The chemical problem at this site is how to cover a broad patch of nonpolar side chains, spread over both helices and strands, while accommodating the charged and polar groups around it. The target was a DUF4143 domain-containing protein from Euryarchaeota, and the binder was a helical minibinder of 92 residues. All the structures and outcomes here were computed from models of the interface, and none was measured.

Target sequence: MKKFSGRVQDIGHDAENVAFLHCLIESSKDPLGKIFYWYDKNKNEVDIVMSYQSKLVPIEVKYRNSIGMKDLKGLVNFCKNYGIQSAFVVTKSMLEEKYVDDVKITFIPLWLFLLAY

Starting binder: GKKFEYLLNILPRGPRGVLEFLREEAKELLREKGYSEEEVEEVADKIKDELEERAEKGFSPDYTLYSPEELEKIKEKIVEDVIEKFEKEEKQ

Computed backbone of the complex, before any changes:
């Protein structure tokens, strides 16, 4: 569980918290929807995984303008391990798509992501 | 919910799917304002273009102030800005 505090936060943590809170609000409106944080023994992590009727939507938050392949390692590993072919990365301003190891990654700015709900 | 179904439907489409979803939401608002279907289609396209242009220019509002209510105000402001541009063009 991520610590939420108005005393000690950085911009990256604030963006993750905002995205997580909005996804949590949406999941609470649907009894079939769930949200969780994922990590494994190899230190791979995914900030947000939305679950709906056994389908998973993994979402990573990287609030900046430059995102490299190393930033996506946990997300891509999650997708490969669970047979998921599509994922989201919530960014500062990047709006595009890329394929990484047969996983289609949609990059969407936080403000657009939040407006789309 | 609506958000979950939206994410499941747009992930295969990439950024185009996100912009198209927001375009369709704008159409509902424009109908509420009384525009004809032709005007709705035209103005919704302009709203989509504005959203894409702001993204390309690095638009990044202060997200630390985002509540659902504040996000709705941002939506309304963007739509109002586009409507103002559209109405000025009609008078020319």

At the start, the binder's first helix lay against target M50, Y52, V57 and F88. Its second helix reached target L95, I108 and A116, while its third helix and the following loop gathered around target W111.

The first trial was E5Y, at a first-helix glutamate that only grazed target Y52. With this swap, predicted binding came out far weaker than for the starting design, which was retained. The variant had no reliable docked position, so there were no contacts to explain the loss.

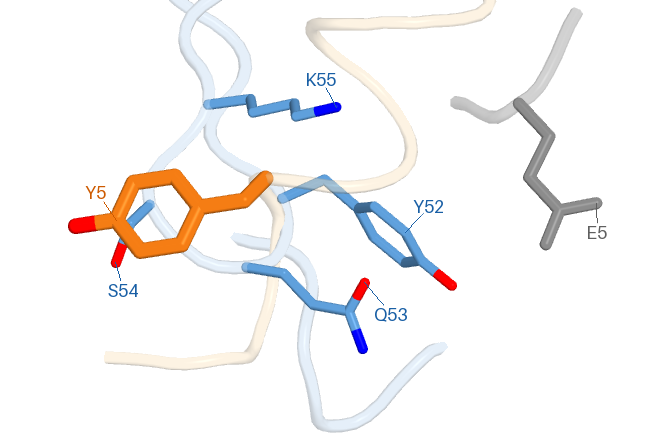
E5Y laid onto the earlier pose near target Y52 and K55, with the old side chain gray, the new one orange and target residues blue. Here and below, any dashes link polar atoms that lie close in one sampled model; the text goes by what most predictions agree on, which may be fewer bonds.

Next came L71I in the fourth helix, where leucine rested on target L114. In this variant, predicted recognition of the target improved, and it became the best design so far. Isoleucine touched target H22 and L115 as well as L114, and the preceding binder loop changed partners, with its Y63 moving onto target W111 and L114. Branching closer to the backbone probably suited the shape of this nonpolar spot.

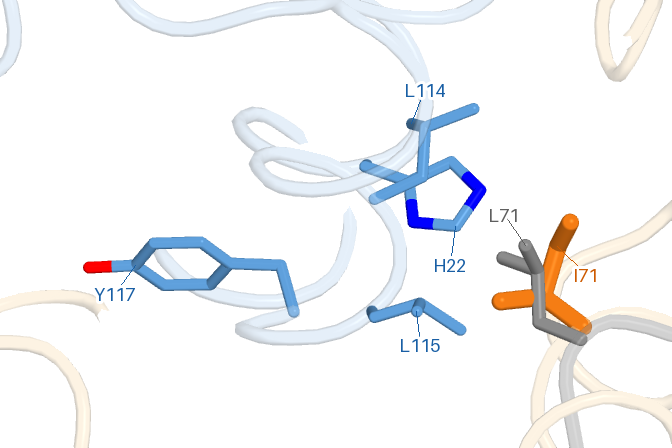
L71I beside target H22, L114 and L115.

S60Q and D62E were tried together in that loop, where serine lay against target K92 and aspartate brushed target I11. From what the model said, the pair likely enhanced binding, and both swaps were carried forward. Q60 hydrogen-bonded to target Y63 and the backbone of target K92, whereas E62 had no lasting contact. The reach of glutamine's amide is a plausible explanation, although neither swap was tested alone.

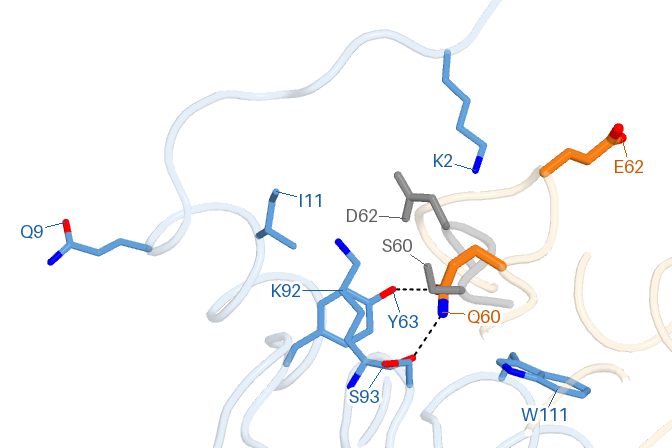
S60Q and D62E near target I11, Y63 and K92.

L51Y changed a third-helix leucine that sat against target W111 and L112. Binding was expected to stay about level with the best design so far, so the swap was set aside. Tyrosine kept both contacts and added target L115. There was apparently room for a ring, but touching another residue brought no clear benefit.

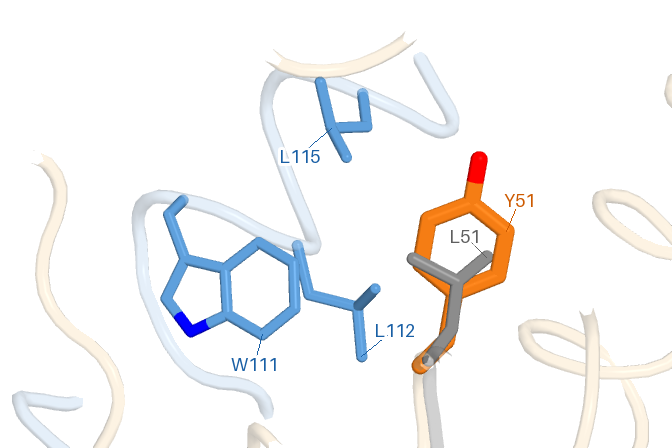
L51Y beside target W111, L112 and L115.

I71L put leucine back in place of the isoleucine touching target L114 and L115. Relative to the best design so far, this made a far poorer predicted binder, and isoleucine stayed. Leucine reached only L114, the binder shifted, and its first helix lost contacts with target K55, S86 and F88. These two side chains are isomers, so shape probably mattered here, with effects reaching across the interface.

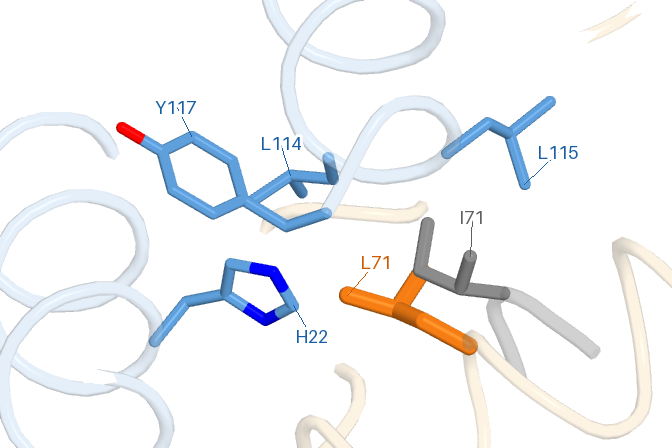
I71L near target L114 and L115.

The next trial combined K3F, P15V, P68Y and I71W. Binder K3 had touched target E26, A116 and Y117; P15 had covered target L95, E96, E97 and T106; P68 had met target H22; and I71 had rested on target L114 and L115. With all four swaps, computed binding came out far weaker, and the set was dropped. The binder shifted, F3 reached target H22, M50 and F113, and Y68 hydrogen-bonded to target E26 and the H22 backbone. However, V15 lacked the contacts with target E97 and T106, and W71 traded target L115 for W111. An oversized residue at 71 may have contributed, but the blame could not be assigned.

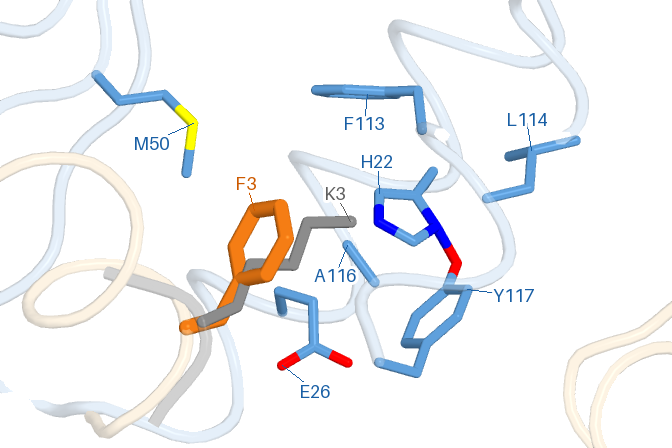
K3F, one of four swaps, near target H22, E26, M50 and F113.

G14A and P68L changed a loop glycine lightly touching target E97, K104 and T106, and the proline against target H22. In this variant, predicted recognition was far poorer than in the best design so far, and neither swap was kept. No dependable pose emerged. Glycine allows unusual backbone angles and proline restricts them, so either replacement might have disturbed the binder's local shape.

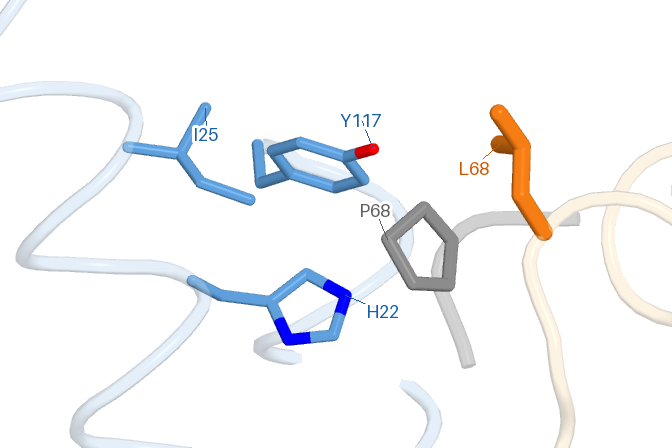
P68L laid onto the earlier pose near target H22, I25 and Y117.

K3F was then tried alone, replacing the first-helix lysine against target E26, A116 and Y117. The model indicated that it likely enhanced binding, and it joined the best design so far. The ring lay against target H22, C23, E26 and Y117. Binder Y6 also reached target Y117, and binder L11 gained a backbone hydrogen bond to target T106, although a few first-helix contacts were lost. Despite the nearby glutamate, this spot seemed to prefer an aromatic surface to a positive charge. The earlier failure of a group containing K3F had concealed a useful swap.

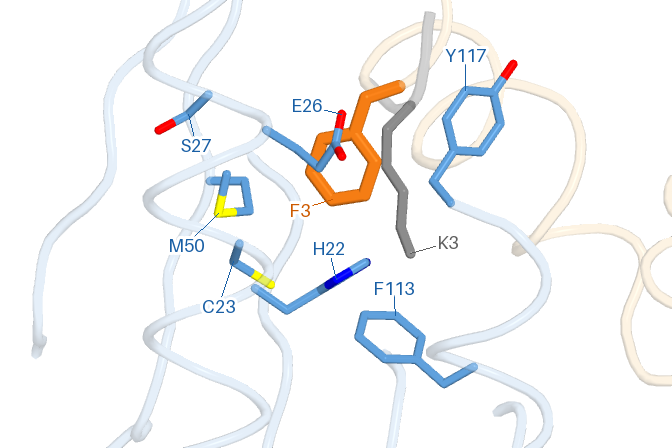
K3F beside target H22, C23, E26 and Y117.

F4L, L7M, L11V and L22F altered four nonpolar residues at once. Binder F4 had spanned target S27, D30, G33, M50 and Y52; L7 had touched target M50 and V57; L11 had rested on target F88; and L22 had met target L115 and A116. Binding was expected to fall far below the best design so far, and all four were discarded. L4 kept only target D30, M50 and Y52, while V11 retained its partners. M7 left target M50 but reached I59, F88 and F113, and F22 added target L112. The contacts did not explain so large a loss, though the combined changes in shape may have fitted poorly.

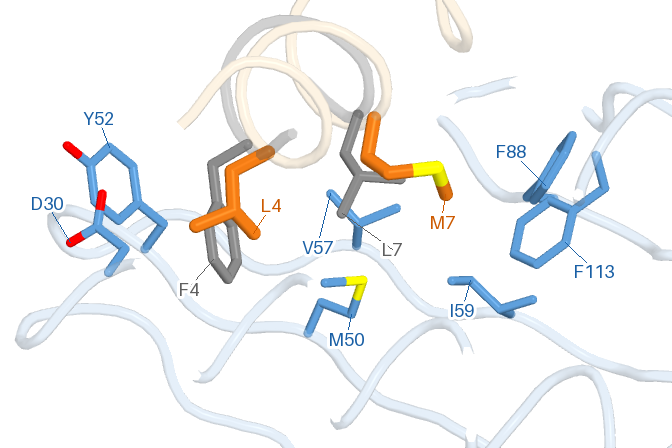
F4L and L7M near target M50, Y52, V57 and F88.

P15I replaced the second-helix proline lying across target L95, E96 and E97. Relative to the best design so far, it made a poorer predicted binder and was not adopted. Isoleucine kept those partners and added a backbone hydrogen bond to target E97, consistent with its having the backbone NH that proline lacks. Meanwhile, the bond from binder L11 to target T106 disappeared. That trade, or the loss of proline's rigidity, may have been unfavorable in this background.

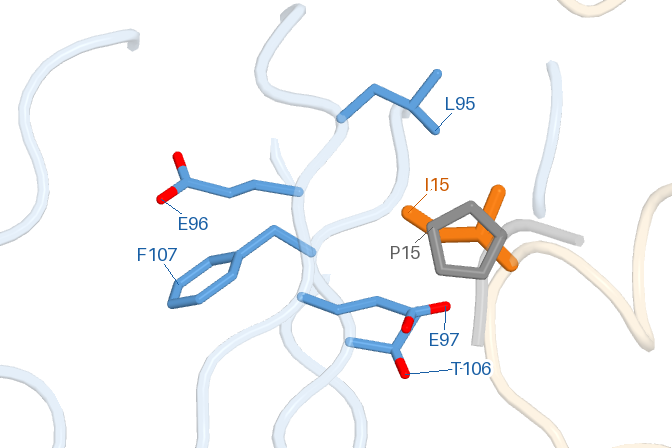
P15I beside target L95, E96 and E97.

Q60R changed the glutamine that hydrogen-bonded to target Y63 and the K92 backbone. With this swap, modelled binding came out far weaker, so glutamine remained. Arginine made no stable contact with the target. It cannot accept hydrogen bonds through its charged group, and placing that charge near target K92 may have added repulsion.

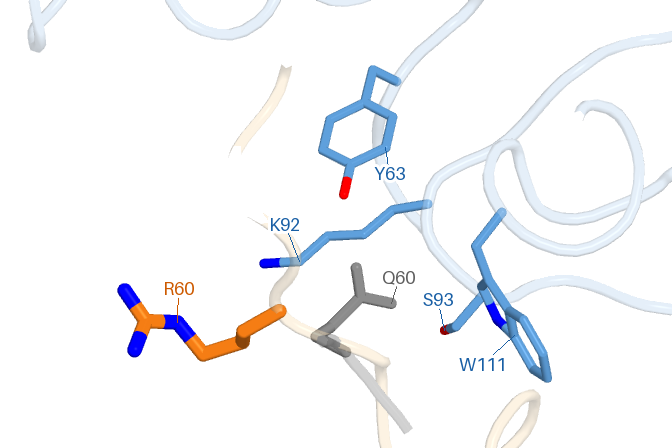
Q60R near target Y63, K92 and S93.

F21Y added a hydroxyl to a second-helix ring touching target A116 and Y117. In this variant, predicted recognition was about equal to that of the best design so far, which kept its phenylalanine. Tyrosine touched only target A116 and made no hydrogen bond to the target, so the hydroxyl appeared to be tolerated without being useful.

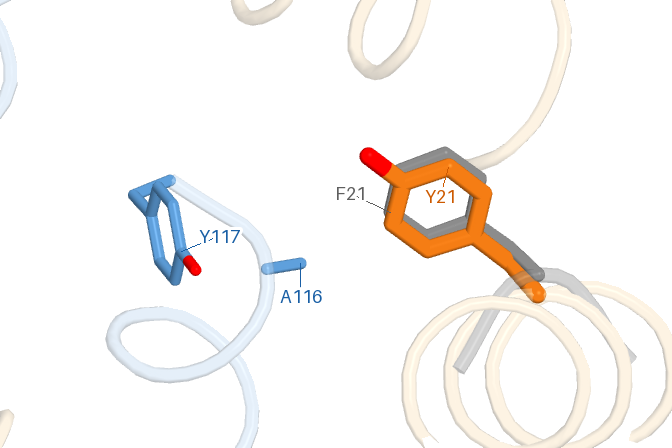
F21Y near target A116 and Y117.

L11F enlarged the leucine that rested on target F88 and hydrogen-bonded through its backbone to target T106. According to the model, it likely diminished binding, and leucine was retained. The ring spread over target V57, S86, A87 and F88, but the T106 bond vanished, as did the contact between binder Y6 and target Y117. The extra bulk may have changed how the first helix sat.

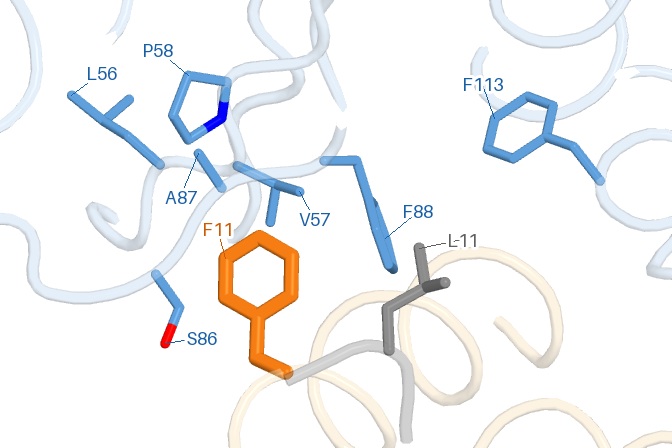
L11F beside target V57, S86, A87 and F88.

F4L, P15I, L51Y and E56R were then combined. Binder F4 had covered the patch around target D30, M50 and Y52; P15 had lain across target L95 to E97; L51 had touched target W111 and L112; and E56 had lacked a consistent partner. Binding was expected to increase over the best design so far, and all four were carried forward. L4 touched only target D30 and Y52, I15 again bonded to target E97, and Y51 again added target L115. R56 lay against target L95 and hydrogen-bonded to its backbone. Arginine's reach and charge could suit this region near target E96 and E97, but it was never tested alone. Since P15I had lost on its own and L51Y had been neutral, the credit belonged to the combination.

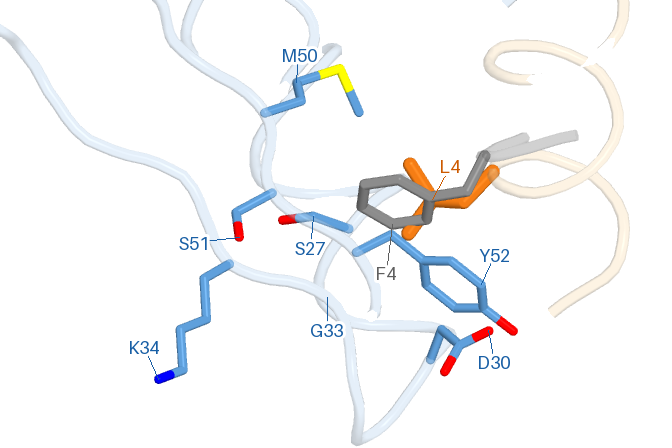
F4L, one of four swaps, near target D30, M50 and Y52.

A55L enlarged a third-helix alanine in light contact with target S93, L95, P109, W111 and L112. Relative to the best design so far, it made a far poorer predicted binder and was rejected. The model could not place it with confidence. Alanine probably occupied a tight space, with many close neighbors and little room for leucine.

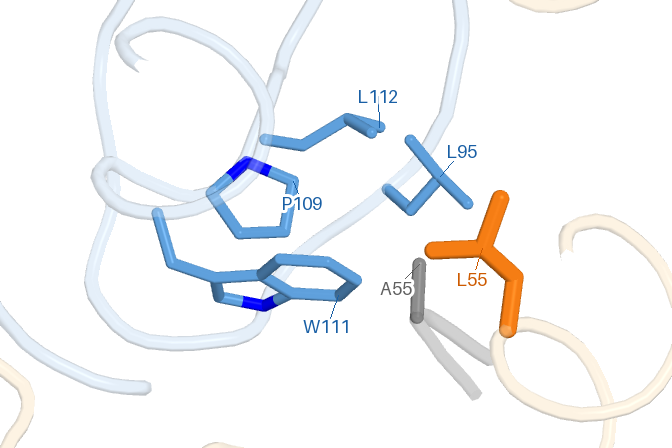
A55L among target L95, P109, W111 and L112.

Another trial combined F21L, A55V, Y66M and I71F. Binder F21 had touched target A116; A55 had grazed the patch around target P109; Y66 had covered target V18, L110, W111 and L114; and I71 had met target L114 and L115. With these swaps, predicted binding came out far weaker, and none was kept. No trustworthy pose was found. Crowding at 55 or 71 would fit earlier results, but losing the rings at 21 and 66 could also have mattered.

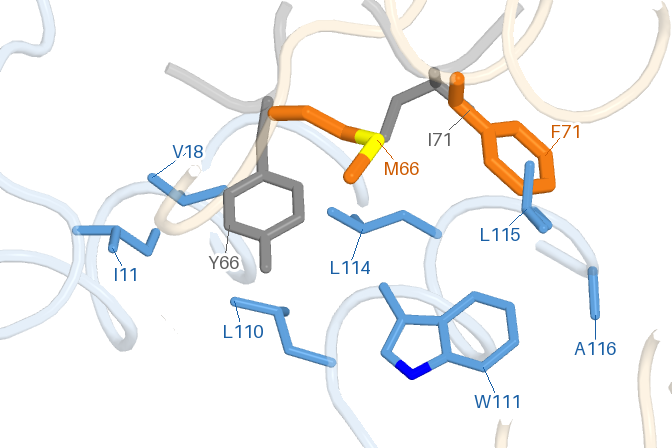
Y66M and I71F laid onto the earlier pose near target V18, W111, L114 and L115.

The best design overall carried K3F, F4L, P15I, L51Y, E56R, S60Q, D62E and L71I. Its interface was confidently modelled, and its predicted binding was far better than at the start.

Final binder: GKFLEYLLNILPRGIRGVLEFLREEAKELLREKGYSEEEVEEVADKIKDEYEERARKGFQPEYTLYSPEEIEKIKEKIVEDVIEKFEKEEKQ

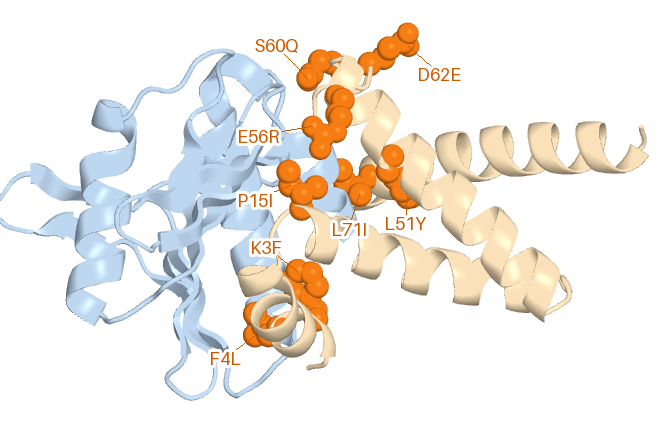
The final complex, with the target pale blue, the binder pale orange and the side chains changed from the start as orange spheres.

For this target, the predictions favored closely fitted nonpolar coverage of two regions. Binder L4, L7, L8 and L11 covered the strand surface around target M50, Y52, V57 and F88, while binder Y51, F59, P61, Y66 and I71 covered the helix bearing target W111, L114 and L115. The clearest preferences were for phenylalanine at binder position 3, beside target E26 and Y117, and beta-branched isoleucine at 71. Position 60 favored glutamine, a neutral amide able to reach target Y63 and the K92 backbone. Positions 21 and 51 tolerated tyrosine, while I15 and R56, beside target L95 to E97, were supported only as part of a combination.

The predictions argued against extra bulk at binder positions 11 and 55, leucine at 71, arginine at 60 and tyrosine at 5. Large rings at 71 and replacements of G14 or P68 appeared only in losing groups, so they remained suspect individually. Throughout, the models favored side chains that fitted the available space, and simply touching more target residues was a poor guide.